The site on allophycocyanin, a light-harvesting protein of cyanobacteria, posed a mixed chemical problem. Its helices presented leucines, isoleucines and aromatic rings among acidic and basic side chains, so a binder had to cover nonpolar surface while accommodating the charges around it.

Target sequence: MLKQLSSLTVEADGRYATDRELQFLKDYFTSVDQRISAYEKVRDAADTILAEMEAEKNVRNQTEKEKLFYIGSDDRSQTCLRDMRGILRCSAAAMLIDDLERMRQAVLLWYYTIVRAFGYEKDTEIMYRLLEKLVDKHLTEEEAELMKPILQLNYTILR

Starting design, a 70-residue minibinder that met the target with two helices: SLKAIKEYAKQNKEFLKALDKLMKRIRKMIKEIDEESEEKQILIELLNKLEKVKELMKEQYKEFVKDNLN

All structures and binding effects described here were computed, and only experiments could confirm them. Mutations always refer to the binder, and each trial was built on and compared with the current lead, initially the starting design.

## Trial 1

Q11E + F15W left the ranking about where it was, and neither mutation was kept. Glu11 lay against target Arg102, as Gln11 had. In helix 1, Phe15 had covered target Leu5 and Ile97, and the larger Trp15 also reached Met1 and Leu2, while binder Ser1 lost its packing on target Trp110. The wider nonpolar coverage brought no net predicted gain.

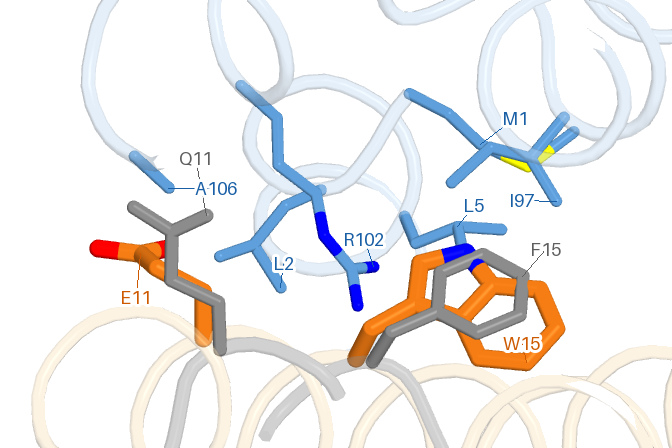
Q11E + F15W beside target Leu2, Leu5, Ile97 and Arg102, with old side chains in gray, new ones in orange and target residues in blue. Each close-up shows one of several predicted models, with close polar atoms joined by dashes; the description keeps to bonds found in a majority of the models.

## Trial 2

M57F + D67E was predicted to weaken binding and was dropped. Met57, in helix 2, had rested on target Ala93, Leu96 and Ile97. Phe57 lost Leu96, as did the neighboring binder Leu56, whereas Glu67 preserved the salt bridge to target Arg89. A rigid ring may have fitted this patch less well than a flexible chain, although the mutations were not separated.

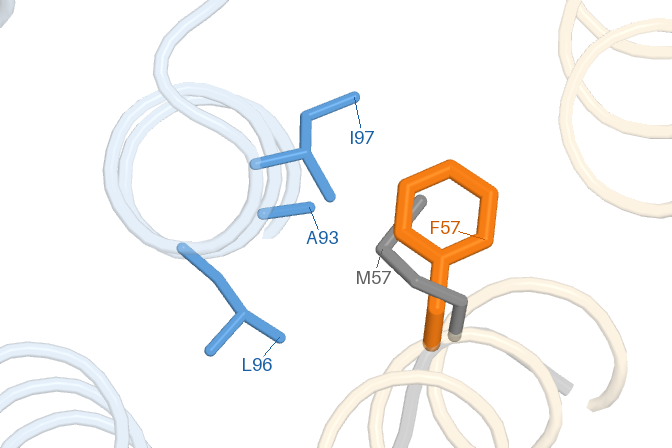
M57F with target Ala93, Leu96 and Ile97.

## Trial 3

R25I + K28A ranked level with the current lead and was not adopted. Arg25 had hydrogen-bonded to the backbone of target Leu8 but sat near the like charge of target Arg15. Ile25 removed both features, which may have offset each other, and only grazed target Thr9 and Ala12. Position 28 made no steady contact either way.

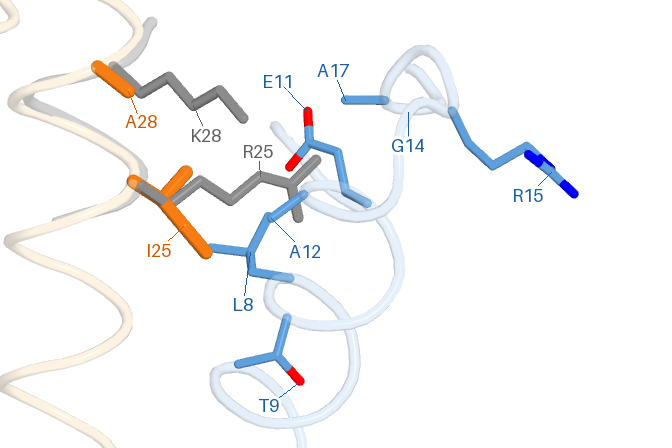
R25I + K28A near target Leu8, Thr9, Ala12 and Arg15.

## Trial 4

With S1T + L19M, predicted binding was essentially unchanged, and the current lead stayed. At the binder's N-terminus, Thr1 still leaned on target Trp110 but lacked the hydrogen bond Ser1 had made to it. Met19 gave up the faint contact of Leu19 with target Leu5. Neither interaction appeared to matter much.

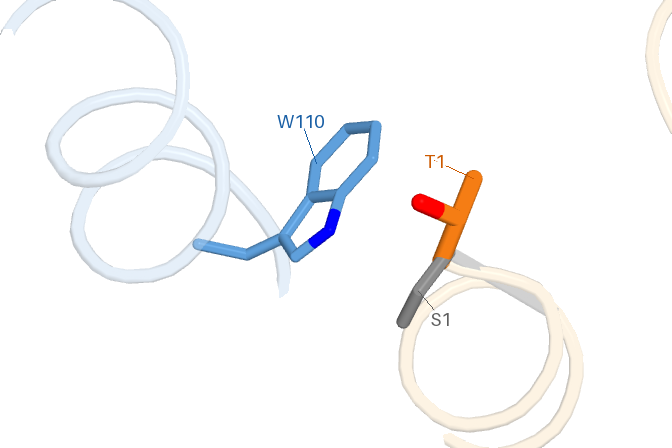
S1T next to target Trp110.

## Trial 5

A4M + Q60N ranked higher and became the current lead. Ala4 had touched target Trp110, and the longer Met4 reached Val107 as well. Gln60 had packed against target Arg89 and Ala93, whereas the shorter Asn60 hydrogen-bonded to Tyr39 and the Arg89 backbone.

Binder Lys3, Phe64 and Asp67 gained contacts with target Trp110, Gly86 and Arg85, respectively, while binder Ser1 lost its packing on Trp110 and binder Tyr8 lost Val107. Added nonpolar coverage and a well-placed amide were both plausible contributors, and neither could be credited alone.

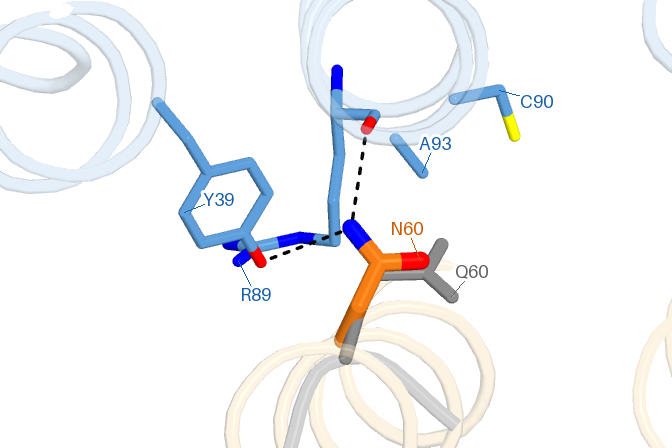
Q60N among target Tyr39, Arg89, Cys90 and Ala93.

## Trial 6

E14G + E45I made no appreciable difference to the ranking and was set aside. Ile45 packed on target Phe29 just as Glu45 had, suggesting that the carbon portion of glutamate already served that ring adequately. Position 14 stayed marginal, exchanging a light touch on target Leu2 for one on Arg102.

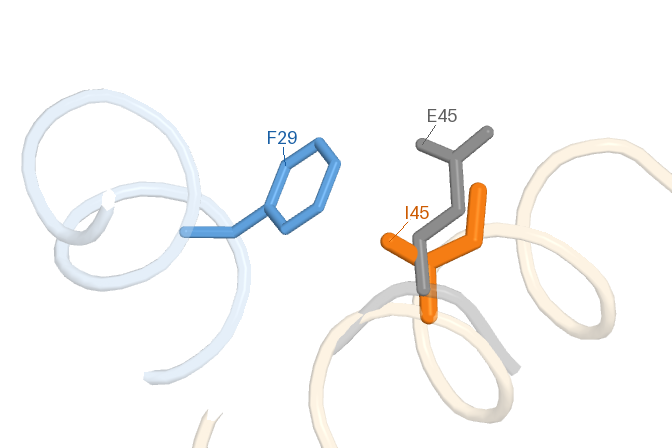
E45I against target Phe29.

## Trial 7

The M29E + E59D variant was predicted to bind about as well as the current lead, which was retained. Asp59, one methylene shorter than glutamate, no longer formed the salt bridge to target Arg43, and Glu29 lost a glancing contact with target Leu22. That ion pair therefore seemed dispensable.

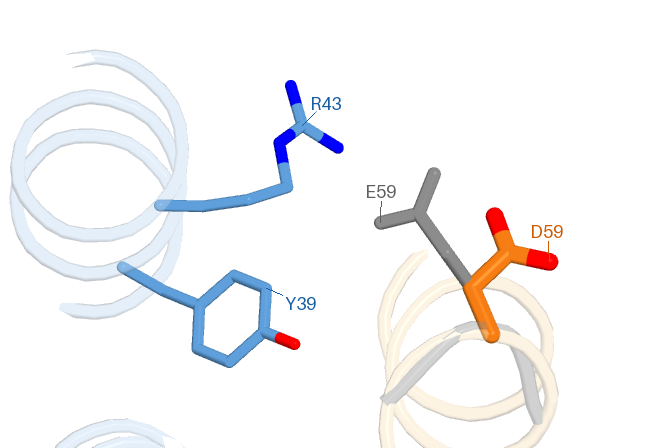
E59D near target Tyr39 and Arg43.

## Trial 8

E7W + K49Y was far less likely to bind, by the model, and was discarded. Glu7 had rested on target Ala106, while Lys49 had laid its chain across target Phe29 and Val32 and paired its charge with Asp33. The variant could not be placed reliably on the target, so its contacts were unknown. Losing that salt bridge, or crowding either position with a ring, might have been responsible.

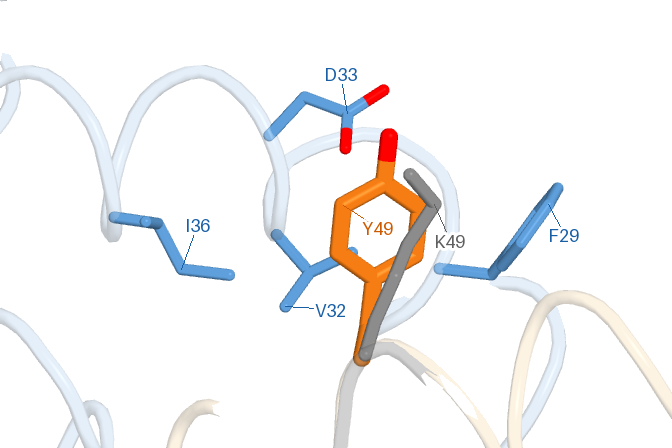
K49Y, laid onto the earlier design's pose, with target Phe29, Val32, Asp33 and Ile36.

## Trial 9

N12Q + E63L had a neutral predicted effect and was not carried forward. Leu63 packed on target Arg89 as Glu63 had, so this contact apparently did not need a negative charge. Gln12 lost the slight contact between Asn12 and target Arg102.

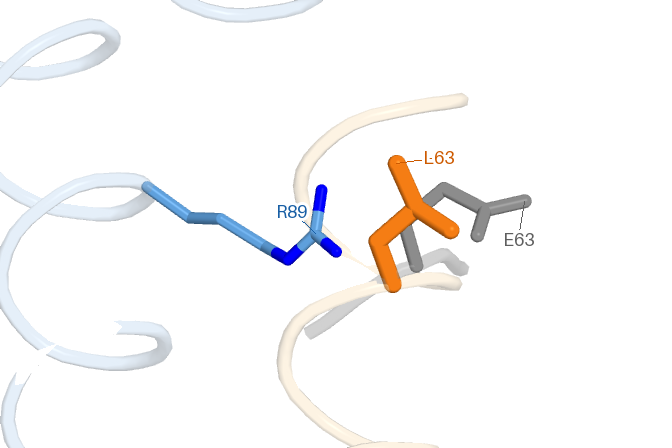
E63L beside target Arg89.

## Trial 10

The ranking held steady with K21Q + E32R, leaving the current lead in place. Gln21 took over the packing of Lys21 on target Thr9. Position 32 had no lasting target contact with either charge, which probably explained why the reversal was tolerated.

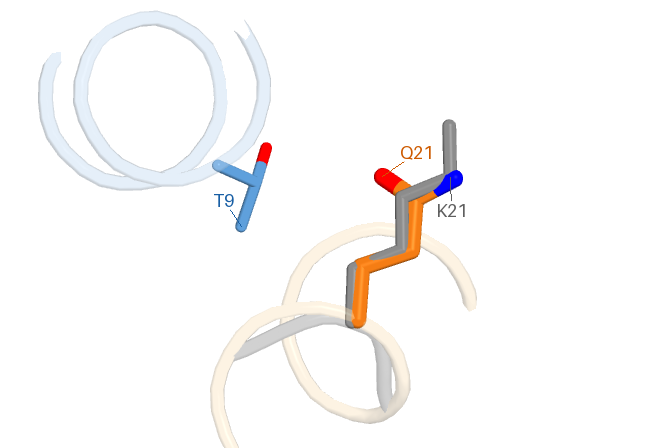
K21Q next to target Thr9.

## Trial 11

M4Y + K28Y ranked neither higher nor lower and was not kept. Tyr4 held on to target Trp110 but lost the Val107 contact of Met4, and binder Phe15 lost target Leu2. Tyr28 merely brushed target Gly14 and Arg15, where Lys28 had made no steady contact. The added rings offered no evident advantage.

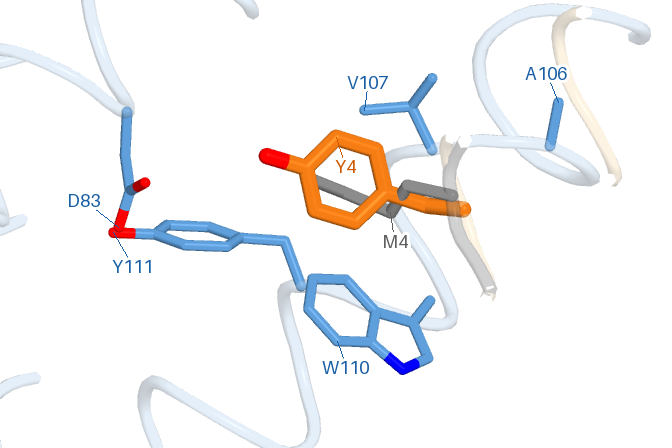
M4Y near target Ala106, Val107, Trp110 and Tyr111.

## Trial 12

A18I + L56N was predicted to bind much worse and was rejected. Leu56, in helix 2, had nestled among target Ile36, Tyr39, Glu40 and Leu96. Asn56 made hydrogen bonds with Tyr39 and Glu40 and still packed on Tyr39, but left Ile36 and Leu96. Polar bonds probably could not repay that lost hydrophobic packing. Ile18, which pressed on target Ser6 where Ala18 had only skimmed the surface, may also have contributed.

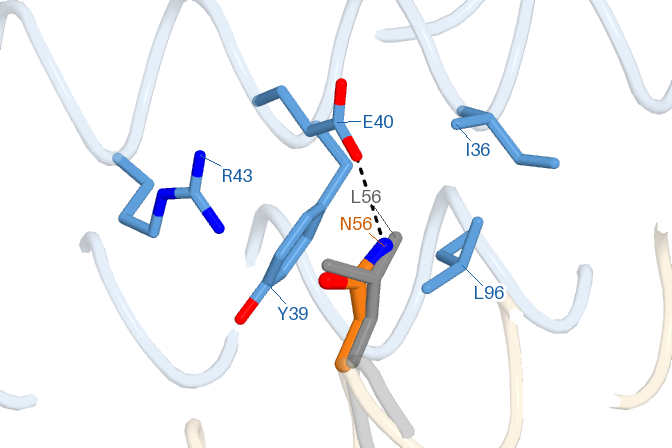
L56N among target Ile36, Tyr39, Glu40 and Leu96.

## Trial 13

E32R + L43E produced no clear shift in rank, so the current lead stood. Arg32 again made no steady contact, and Glu43 lost the faint touch of Leu43 on target Leu25. Other contacts were reshuffled: target Phe29, for example, gained binder Leu50 and lost binder Glu45. Both mutated positions appeared peripheral.

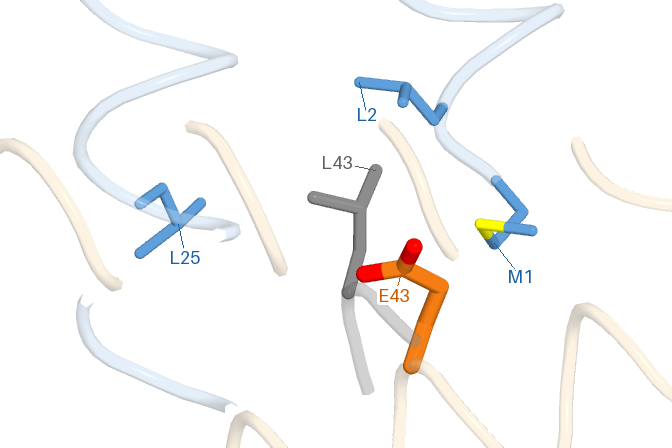
L43E near target Met1, Leu2 and Leu25.

## Trial 14

I42Y + L56W was computed to be strongly unfavorable and was dropped. Trp56 scarcely touched target Ile36 and lost the other contacts of Leu56. Tyr42 left target Phe29, on which Ile42 had packed, and only grazed Leu25 and Lys26. The salt bridge from binder Lys52 to target Glu40 also disappeared, along with packing by binder Phe64 and Asp67. One or both rings were probably too bulky for helix 2 to seat closely.

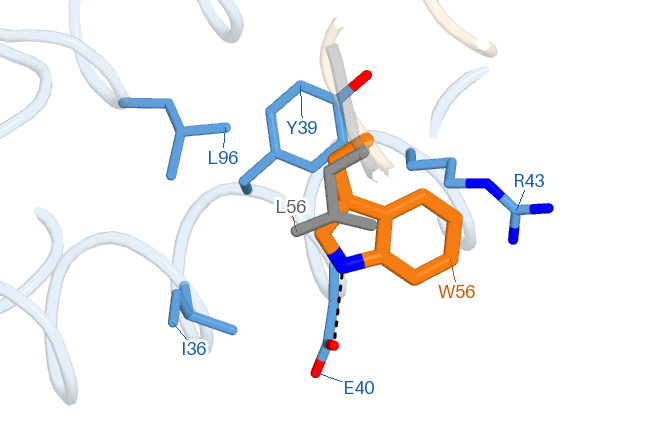
L56W with target Ile36, Tyr39, Glu40 and Leu96.

## Trial 15

K21D + N60Q ranked alongside the current lead and did not replace it. Asp21 kept the contact with target Thr9 despite its reversed charge. Restoring Gln60 exchanged the hydrogen bonds of Asn60 for packing on target Tyr39 and Ala93, and the contacts that binder Lys3, Phe64 and Asp67 had gained in trial 5 vanished. This argued against attributing the earlier gain to those hydrogen bonds alone.

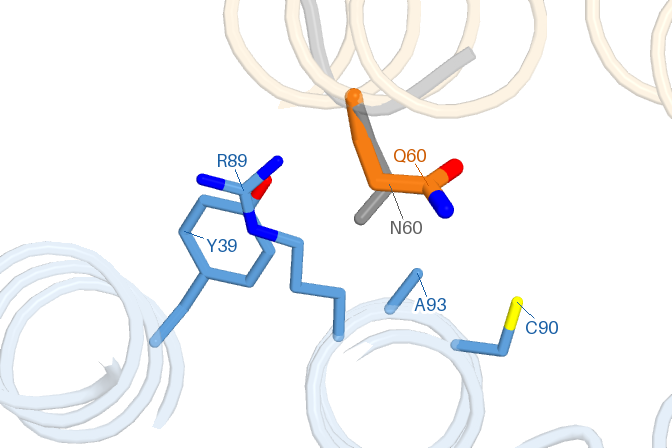
N60Q among target Tyr39, Arg89, Cys90 and Ala93.

## Trial 16

K21A + L56I ranked lower and was not adopted. Ala21 still touched target Thr9. Ile56 kept target Tyr39 and Leu96 but lost Ile36 and Glu40; binder Phe64 and Asp67 also lost packing, and binder Arg25 came close to the like-charged target Arg15. Since position 21 had tolerated other changes, Ile56 was the likelier cause. Together with the asparagine and tryptophan variants, this suggested that leucine's shape mattered as well as its hydrophobicity.

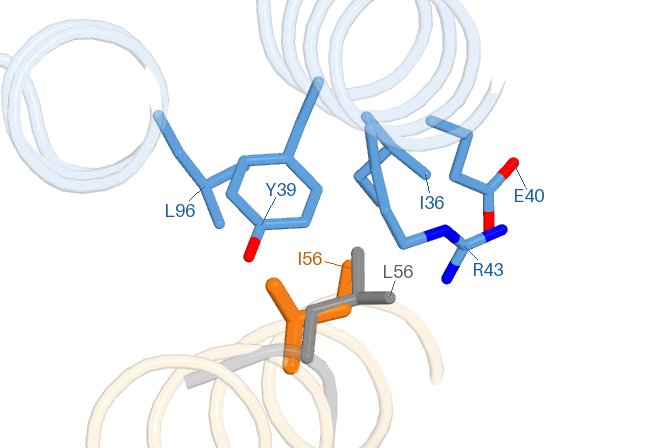
L56I beside target Ile36, Tyr39, Glu40 and Leu96.

## Trial 17

Q11S + K49R was predicted to strengthen binding and became the current lead. Gln11 had hydrogen-bonded to target Arg102 through its backbone, whereas Ser11 could use its hydroxyl and still packed there. Arg49 preserved the salt bridge to target Asp33 and the contact with Val32, while shifting from Phe29 to Ile36. Arginine's long chain and broad charged tip plausibly suited this boundary between nonpolar and acidic surface, but the gain belonged to the pair.

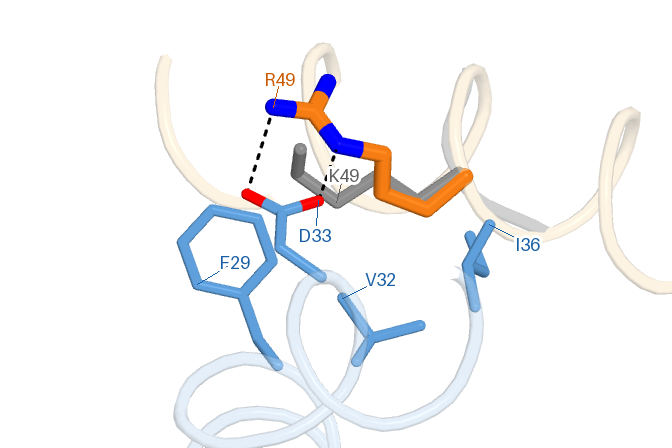
K49R with target Phe29, Val32, Asp33 and Ile36.

## Trial 18

E14K + M57Q left predicted binding much the same and was not kept. Position 14 had no steady contact before or after. Gln57 retained target Ile97 and lost Leu96, but hydrogen-bonded to Arg102 and the Ala93 backbone. Since Phe57 had also lost Leu96 in a variant that ranked lower, glutamine's flexibility or its new bonds may have compensated here.

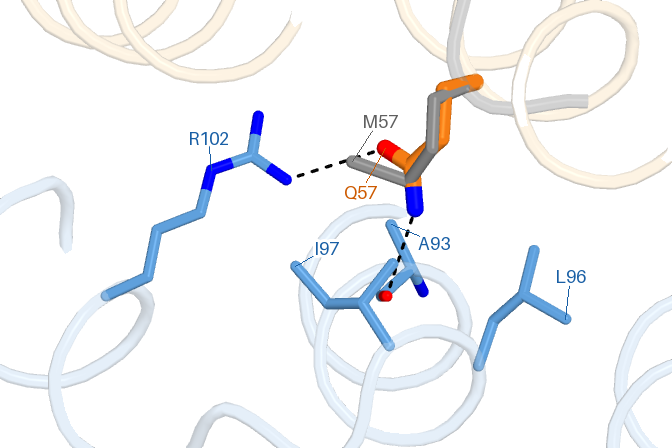
M57Q near target Ala93, Leu96, Ile97 and Arg102.

## The final design

The best design came from trial 17 and carried A4M + Q11S + K49R + Q60N. It ranked far higher than the starting design, with a confidently predicted interface.

Final sequence: SLKMIKEYAKSNKEFLKALDKLMKRIRKMIKEIDEESEEKQILIELLNRLEKVKELMKENYKEFVKDNLN

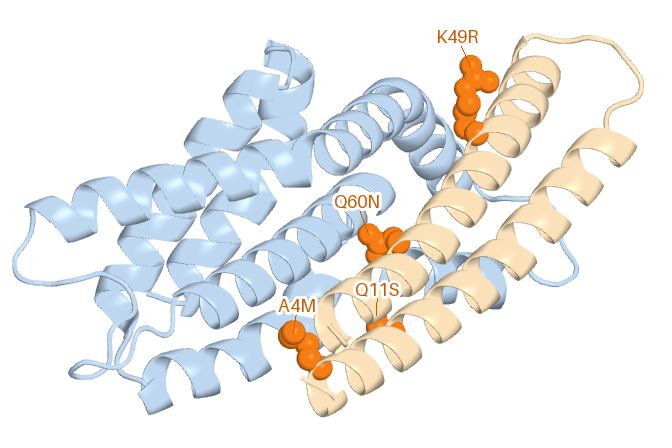
The final complex, with the target in pale blue, the binder in pale orange and side chains that differ from the start as orange spheres.

## What the predictions favored

The predictions favored a closely fitted nonpolar core along binder helix 2, with Val53, Leu56 and Met57 covering target Ile36, Tyr39, Leu96 and Ile97, and Ile42 and Leu46 on target Phe29. Leucine was the clearest preference, at position 56, where every variant with a polar, larger or differently branched residue ranked lower. Position 57 accepted flexible methionine or glutamine, and position 49 appeared to suit a long, positive side chain reaching target Asp33.

On helix 1, Phe15 and Leu22 covered the target's N-terminal leucines. Ser11 against target Arg102 and Met4 against target Trp110 each arrived in a favorable pair, as did Asn60 on helix 2, although positions 4 and 60 tolerated alternatives.

Binder positions 14, 21, 28 and 32 were permissive, and the salt bridge to target Arg43 seemed optional. The changes to avoid, by the model, were trading the packing of Leu56 for hydrogen bonds and introducing aromatic rings at positions 49, 56 or 57, or at 7 or 42, bearing in mind that each was tested only alongside another mutation.